# Recognition of Glutaredoxin-C1 by a Minibinder

The surface covered by the binder on Glutaredoxin-C1, from Arabidopsis thaliana, consisted of a loop and the start of the following helix. It offered tyrosine rings for packing and backbone groups for hydrogen bonding, bordered by a lysine and an acidic patch.

Target sequence: MGSMFSGNRMSKEEMEVVVNKAKEIVSAYPVVVFSKTYCGYCQRVKQLLTQLGATFKVLELDEMSDGGEIQSALSEWTGQTTVPNVFIKGNHIGGCDRVMETNKQGKLVPLLTEAGAIADNSSQL

Starting sequence of the 74-residue minibinder: EEVELSPAEMEMLEDMAANSEMYPTPEEFLMFARIFLRRRGRKLTKARARAYLRVYNELLELKRQGKFFKPPNQ

Predicted starting complex, target first:
Amino acid sequence: MGSMFSGNRMSKEEMEVVVNKAKEIVSAYPVVVFSKTYCGYCQRVKQLLTQLGATFKVLELDEMSDGGEIQSALSEWTGQTTVPNVFIKGNHIGGCDRVMETNKQGKLVPLLTEAGAIADNSSQL
Amino acid sequence: EEVELSPAEMEMLEDMAANSEMYPTPEEFLMFARIFLRRRGRKLTKARARAYLRVYNELLELKRQGKFFKPPNQ
Repeated sequence: MGSMFSGNRMSKEEMEVVVNKAKEIVSAYPVVVFSKTYCGYCQRVKQLLTQLGATFKVLELDEMSDGGEIQSALSEWTGQTTVPNVFIKGNHIGGCDRVMETNKQGKLVPLLTEAGAIADNSSQL
Repeated sequence: EEVELSPAEMEMLEDMAANSEMYPTPEEFLMFARIFLRRRGRKLTKARARAYLRVYNELLELKRQGKFFKPPNQ
């Protein structure tokens, strides 16, 4: 009763399960972007990563049956409730503003390269 | 006929209203709403677009009045 209005909260045990699921996801891929298909900031992050030639895994939470639970688990685990929620080599990078700032500082491409998300074409100069 | 909005469509509209700075024009708003439908194999009809804009603008007005919340999950 009232679940679509009040937000049913996961038990502590259920939250631990979903947090572990989120940790497994970010460990399985060099770059993970938790996203929603209609999110403008999510599109900006995907566009930047694509322009940099990165390979990245996208989870569109609005298309997943447990997307709400995963978003709650990410908030519990990282303190970030919002999408995009970006991880590189299992490390929490943050949202759109953090990704853009990391790129402006010249740190994003090295992180993506170290994660294996960008092909190393240095031999072609 | 009359357009019914699903719970998923309402969630989209609420999320977009909470982040309205990303959709500075109705055209940009509809562009993203069309993406939502296209990924579900649906096209955005004129009637549905009008319903989306009407609800979105209502949510923006509530936000301006301090009466719109999308509480974080705890």

All structures and effects on binding described here came from computational prediction, and none was measured.

In the starting model, the binder's first helix laid Met12, Asp15 and Met16 against target Tyr38, with Glu21 and Met22 near target Tyr41. Binder Tyr23 reached the target backbone from a loop, and the second helix contributed Phe32, Ile35, Phe36, Arg39 and Arg40. Each variant was made from, and compared with, the best design up to that point, called the parent sequence.

## The first helix and its surroundings

Changing binder Met22 to Arg and Tyr23 to Arg was predicted to weaken binding greatly. Met22 had rested on target Gly40 and Tyr41, while Tyr23 had hydrogen-bonded to the backbone of target Tyr38 and Gly40. The variant could not be placed reliably on the target. Two long, charged side chains probably suited this close approach to the backbone poorly, although their effects were not separated.

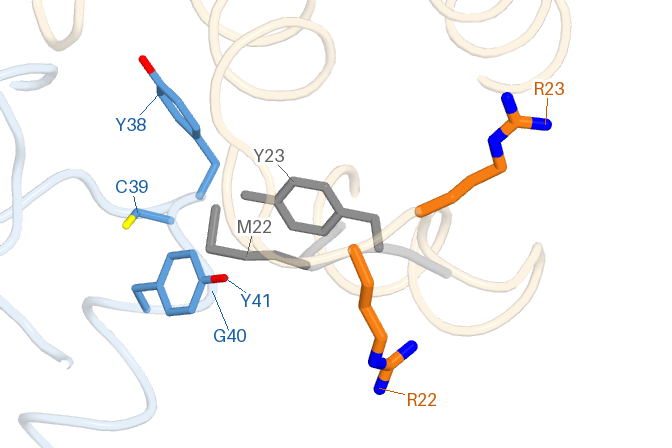
Binder Met22 to Arg and Tyr23 to Arg, overlaid on the parent pose, with old side chains in gray, new ones in orange, and target Tyr38, Cys39, Gly40 and Tyr41 in blue. Here and below, any dashes link polar atoms that lie close in one sampled model; the text counts only contacts that most of the models share.

A variant combining Glu11 to Arg with Glu21 to Leu underperformed in silico. Binder Glu11 had formed a salt bridge with target Lys36, whereas Arg11 only grazed target Tyr38. Binder Glu21 had lain against target Tyr41 and hydrogen-bonded to it, but Leu21 found no lasting partner. Either substitution could have been responsible.

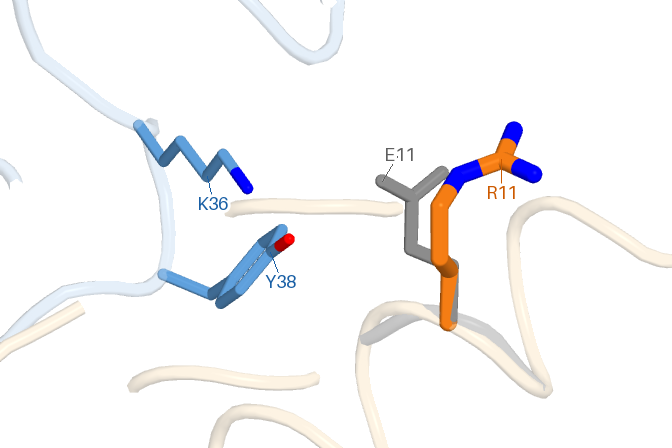
Binder Glu11 to Arg, with target Lys36 and Tyr38.

The pairing of Glu14 to Gln with Asn73 to Arg was computed to be favorable. Neither binder position held a persistent contact before or after, although binder Tyr23 gained packing against target Gly40. The contacts at the substituted sites therefore did not explain the result. Both substitutions entered the parent sequence.

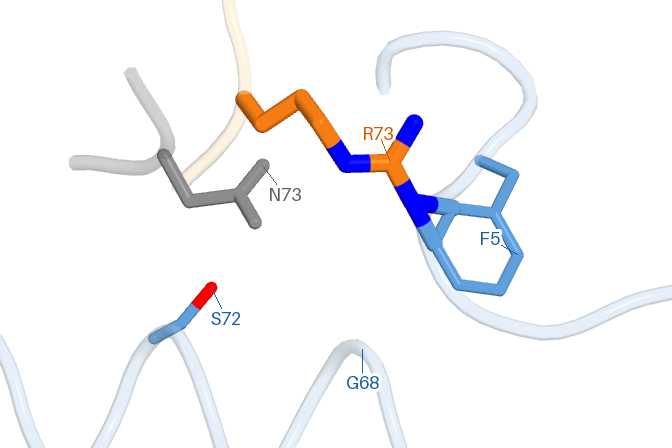
Binder Asn73 to Arg, with target Phe5, Gly68 and Ser72.

On its own, Glu21 to Met was predicted to be highly damaging. The methionine only brushed target Tyr41 and lacked the glutamate's hydrogen bond. The binder also shifted, losing the packing of its Tyr23 on target Gly40 and of its Phe32 on target Cys39. Glutamate may have helped to seat this parent in a way that a nonpolar side chain could not, and it was retained.

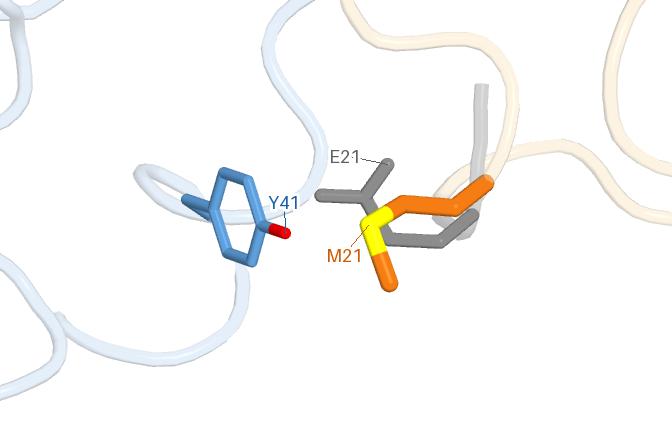
Binder Glu21 to Met, beside target Tyr41.

Substituting Met22 to Glu together with Phe32 to Tyr was computed to be strongly unfavorable. Binder Glu22 gained hydrogen bonds to the backbone of target Gly40 and Tyr41, but lost the methionine's contact with target Arg44. On the second helix, Tyr32 stayed against target Tyr38 and Gly40 while giving up Cys39 and Gln43. Binder Asn19, Glu21 and Tyr23 also lost packing. The new hydrogen bonds apparently did not compensate for a looser fit.

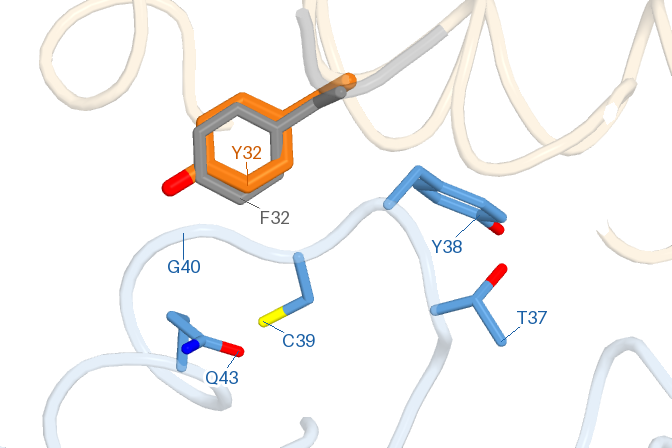
Binder Phe32 to Tyr, with target Thr37, Tyr38, Cys39, Gly40 and Gln43.

## The charged borders and the Tyr38 ring

With Glu11 to Pro and Arg40 to His, the binder underperformed by a wide margin in silico. In the parent sequence, Glu11 had paired with target Lys36, and Arg40 had held target Asp62 through a salt bridge and a hydrogen bond to its backbone. No dependable binding mode emerged for the variant. Proline can disrupt a helix, and histidine is shorter than arginine and mostly uncharged, so both were plausible causes.

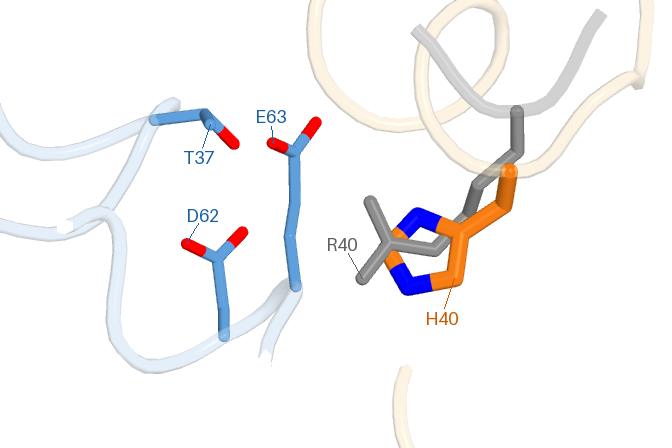
Binder Arg40 to His, with target Thr37, Asp62 and Glu63.

Much weaker binding was predicted for Glu11 to Asp combined with Phe32 to Val. The binder's position became uncertain, leaving no new contacts to interpret. Aspartate kept the charge that had faced target Lys36, but with less reach. Valine was probably too small to cover target Tyr38, Cys39, Gly40 and Gln43 as the phenyl ring had, though its share of the loss was unknown.

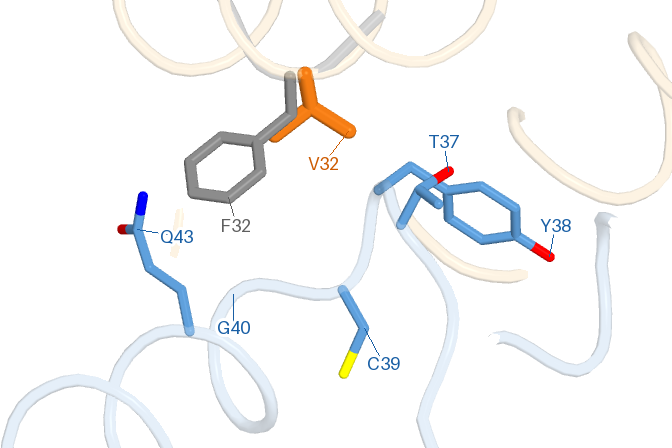
Binder Phe32 to Val, overlaid on the parent pose, with target Thr37, Tyr38, Cys39, Gly40 and Gln43.

Met12 to Phe, made alongside Gln74 to Lys, was predicted to be severely damaging. Binder Met12 had leaned on target Tyr38, whereas the terminal Gln74 had made no regular contact. The variant yielded no well-defined complex. A rigid ring may have fitted badly where flexible methionine could adapt to the tyrosine.

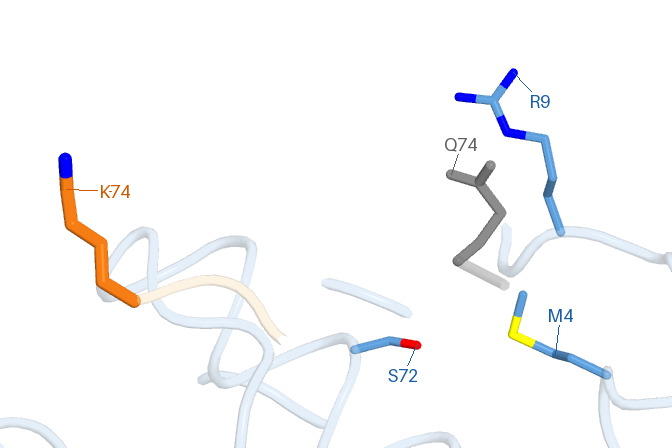
Binder Gln74 to Lys, overlaid on the parent pose, with target Met4, Arg9 and Ser72.

When Met12 to Phe was paired with Asn19 to Arg, the result was computed to be very unfavorable. Binder Met12 and Asn19 had touched target Tyr38 and Tyr41, respectively, and the variant again had no trustworthy placement. Phe12 was the common suspect in this variant and the preceding one, but it was never tested alone. Neither variant was carried forward.

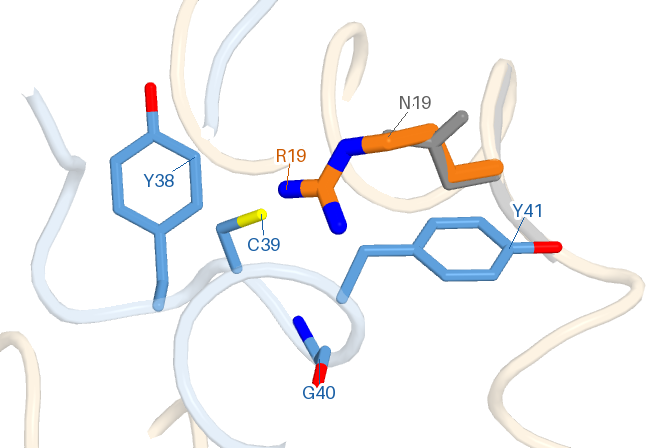
Binder Asn19 to Arg, overlaid on the parent pose, with target Tyr38, Cys39, Gly40 and Tyr41.

## The surface around Tyr41

A variant carrying Glu11 to Ile and Met22 to Ala outperformed the parent sequence in silico. Binder Ile11 gave up the salt bridge to target Lys36 for a glancing contact with Tyr38. Ala22 met only target Tyr41, where methionine had also reached Gly40 and Arg44. The binder shifted, and its Glu21 lost both its packing and its hydrogen bond with target Tyr41.

Neither that hydrogen bond nor the Glu11 salt bridge was therefore indispensable. A small, neutral residue at position 22 may have allowed better seating than the arginine or glutamate tried earlier, but the gain could not be assigned to either substitution. Both were kept in the new parent sequence.

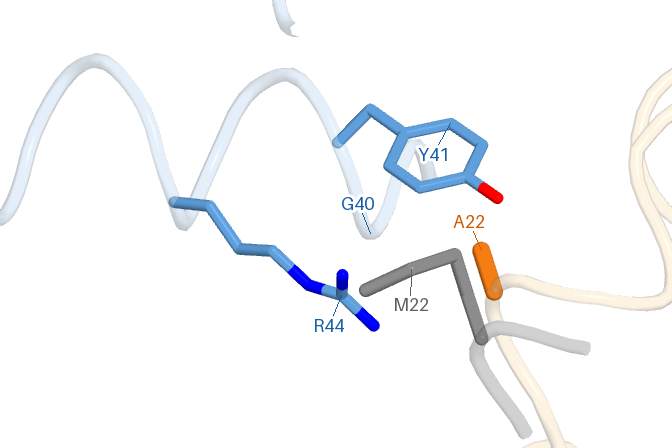
Binder Met22 to Ala, with target Gly40, Tyr41 and Arg44.

The single substitution Asn19 to Asp was predicted to strengthen binding. In this parent, Asn19 on the first helix had only skimmed target Tyr41, whereas Asp19 settled against it as the binder shifted again. Because the two side chains are nearly the same size, the added charge or altered hydrogen bonding presumably favored the adjustment, although no new salt bridge appeared. Asp19 joined the parent sequence.

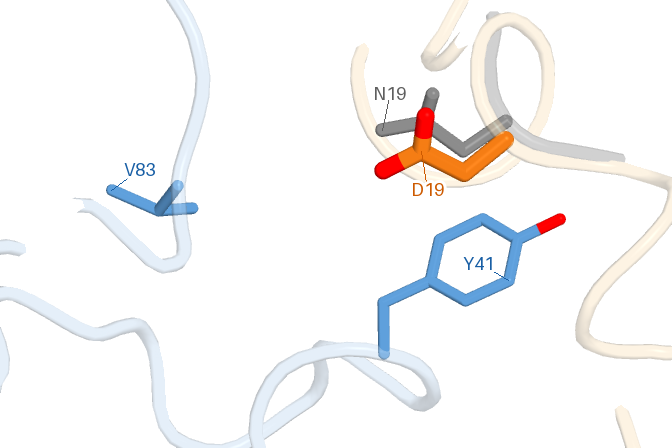
Binder Asn19 to Asp, with target Tyr41 and Val83.

## The aromatic center and the acidic patch

Together, Tyr23 to Leu and Phe36 to Met were predicted to weaken binding sharply. Binder Tyr23 had hydrogen-bonded to the backbone of target Tyr38 and Gly40, and binder Phe36 had pressed against Tyr38. The variant had no clear bound arrangement. Leucine has no hydroxyl for such bonds and methionine lacks a flat aromatic face, so either change may have undermined the center of the interface.

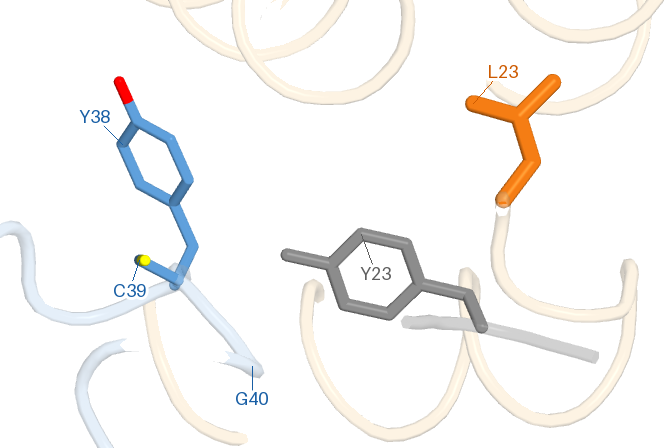
Binder Tyr23 to Leu, overlaid on the parent pose, with target Tyr38, Cys39 and Gly40.

Arg39 to Tyr, tested alone on the second helix, was computed to be strongly unfavorable. The tyrosine preserved packing with target Thr37 and Glu63 but could not reproduce the arginine's salt bridge to Glu63. Binder Arg40 picked up a salt bridge to that glutamate without rescuing the variant. This suggested that position 39 itself needed positive charge as well as bulk.

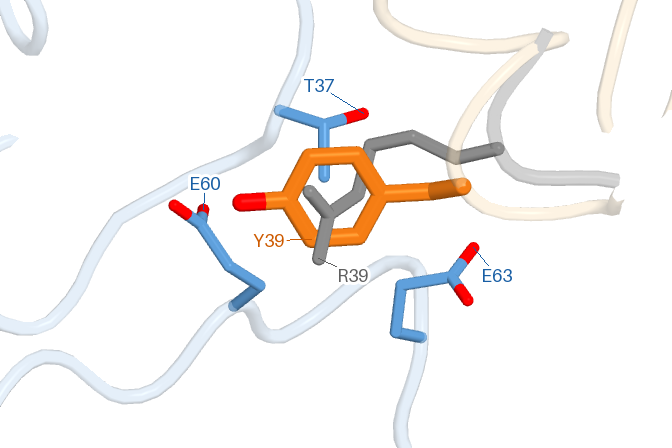
Binder Arg39 to Tyr, with target Thr37, Glu60 and Glu63.

The variant with Met16 to Tyr and Phe36 to Tyr greatly underperformed in silico. Both original binder residues had lain against target Tyr38. The variant bound in a different modeled orientation, with Tyr16 touching and hydrogen-bonding to target Asp66, and Tyr36 resting on target Ser65. The added bulk and hydroxyl groups may have been incompatible with the nonpolar enclosure of Tyr38.

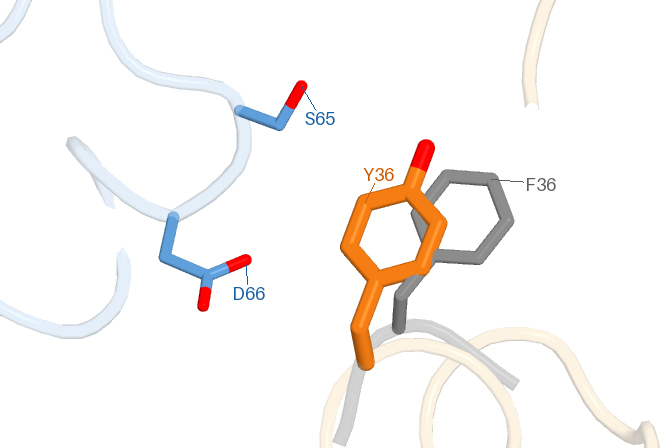
Binder Phe36 to Tyr, with the parent binder overlaid on the variant's pose beside target Ser65 and Asp66.

A large loss of binding was predicted for Asp19 to Tyr with Phe36 to Leu. Binder Asp19 had contacted target Tyr41 and Phe36 had contacted target Tyr38, but the variant could not be positioned with any certainty. Crowding at position 19 or reduced coverage at position 36 could have accounted for this. Every replacement of Phe36 fared badly, though always in the company of another substitution.

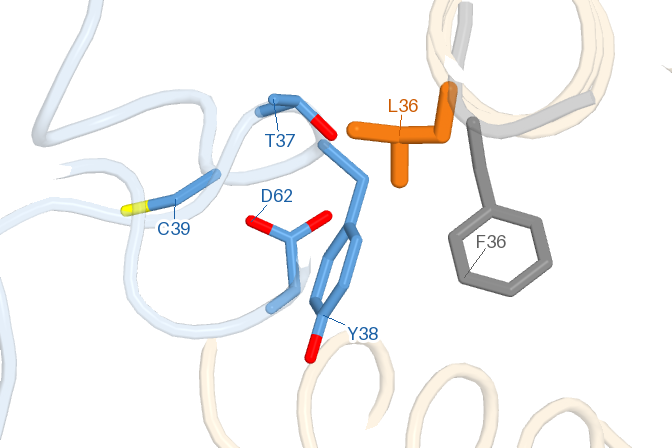
Binder Phe36 to Leu, overlaid on the parent pose, with target Thr37, Tyr38, Cys39 and Asp62.

Met31 to Lys and Arg73 to His were predicted to be tolerated as a pair, with essentially no change in binding. On the binder's second helix, Met31 had lacked a stable contact, and Lys31 only just reached target Gln43. Binder Arg73, which by this stage lay against target Tyr41, gave way to a histidine with no persistent partner. These peripheral contacts appeared to matter little, and the parent sequence was left unchanged.

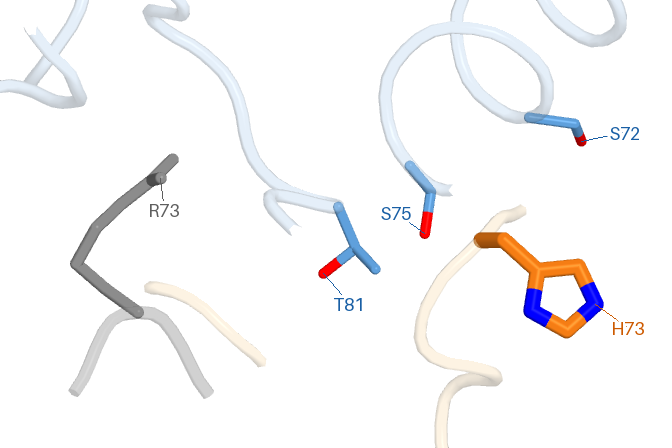
Binder Arg73 to His, with the parent binder overlaid on the variant's pose beside target Ser72, Ser75 and Thr81.

Combining Met16 to Ile with Arg40 to Ile was computed to be highly unfavorable. Binder Met16 had flanked target Tyr38 and Arg40 had engaged target Asp62, and no reliable complex was obtained without them. Isoleucine could supply neither the salt bridge nor the hydrogen bond at position 40, and its branched shape may have fitted poorly at position 16. Neither substitution was kept.

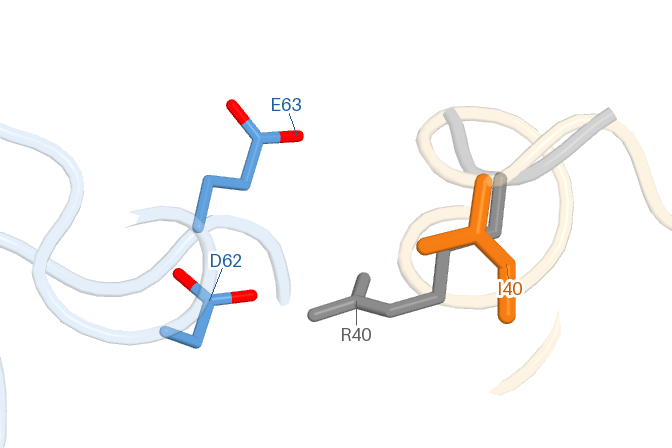
Binder Arg40 to Ile, overlaid on the parent pose, with target Asp62 and Glu63.

## The interface as a whole

The best design carried Glu11 to Ile, Glu14 to Gln, Asn19 to Asp, Met22 to Ala and Asn73 to Arg. It far outperformed the starting design in silico, and its interface was predicted with confidence.

Final sequence: EEVELSPAEMIMLQDMAADSEAYPTPEEFLMFARIFLRRRGRKLTKARARAYLRVYNELLELKRQGKFFKPPRQ

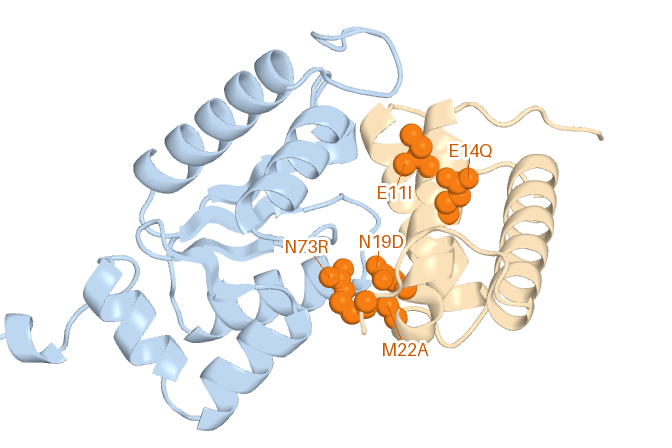
The whole final complex, with the target in pale blue, the binder in pale orange, and side chains that differ from the start as orange spheres.

The predictions favored a binder that enclosed target Tyr38 with flexible methionines at positions 12 and 16 and phenyl rings at 32 and 36, while Tyr23 hydrogen-bonded to the adjacent target backbone. Evidence for these preferences came from paired substitutions, so it applied more firmly to the group than to any member. Binder Asp15, which linked target Lys36 and Tyr38, and Ile35, which covered target Thr37, were present in both the starting and final interfaces but were never varied.

At the acidic patch, the predictions favored binder arginines at 39 and 40, facing target Glu63 and Asp62, with the clearest evidence for Arg39. Near target Tyr41, they favored aspartate at binder position 19 and glutamate over methionine at 21, and accommodated a small alanine at 22 when it came with Ile11. Binder positions 31 and 73 appeared more permissive.

The changes to avoid, on this computed evidence, were removing the positive charges opposite the acidic patch, replacing Tyr23, placing a charge at position 22, and altering the shape or polarity of the side chains around target Tyr38.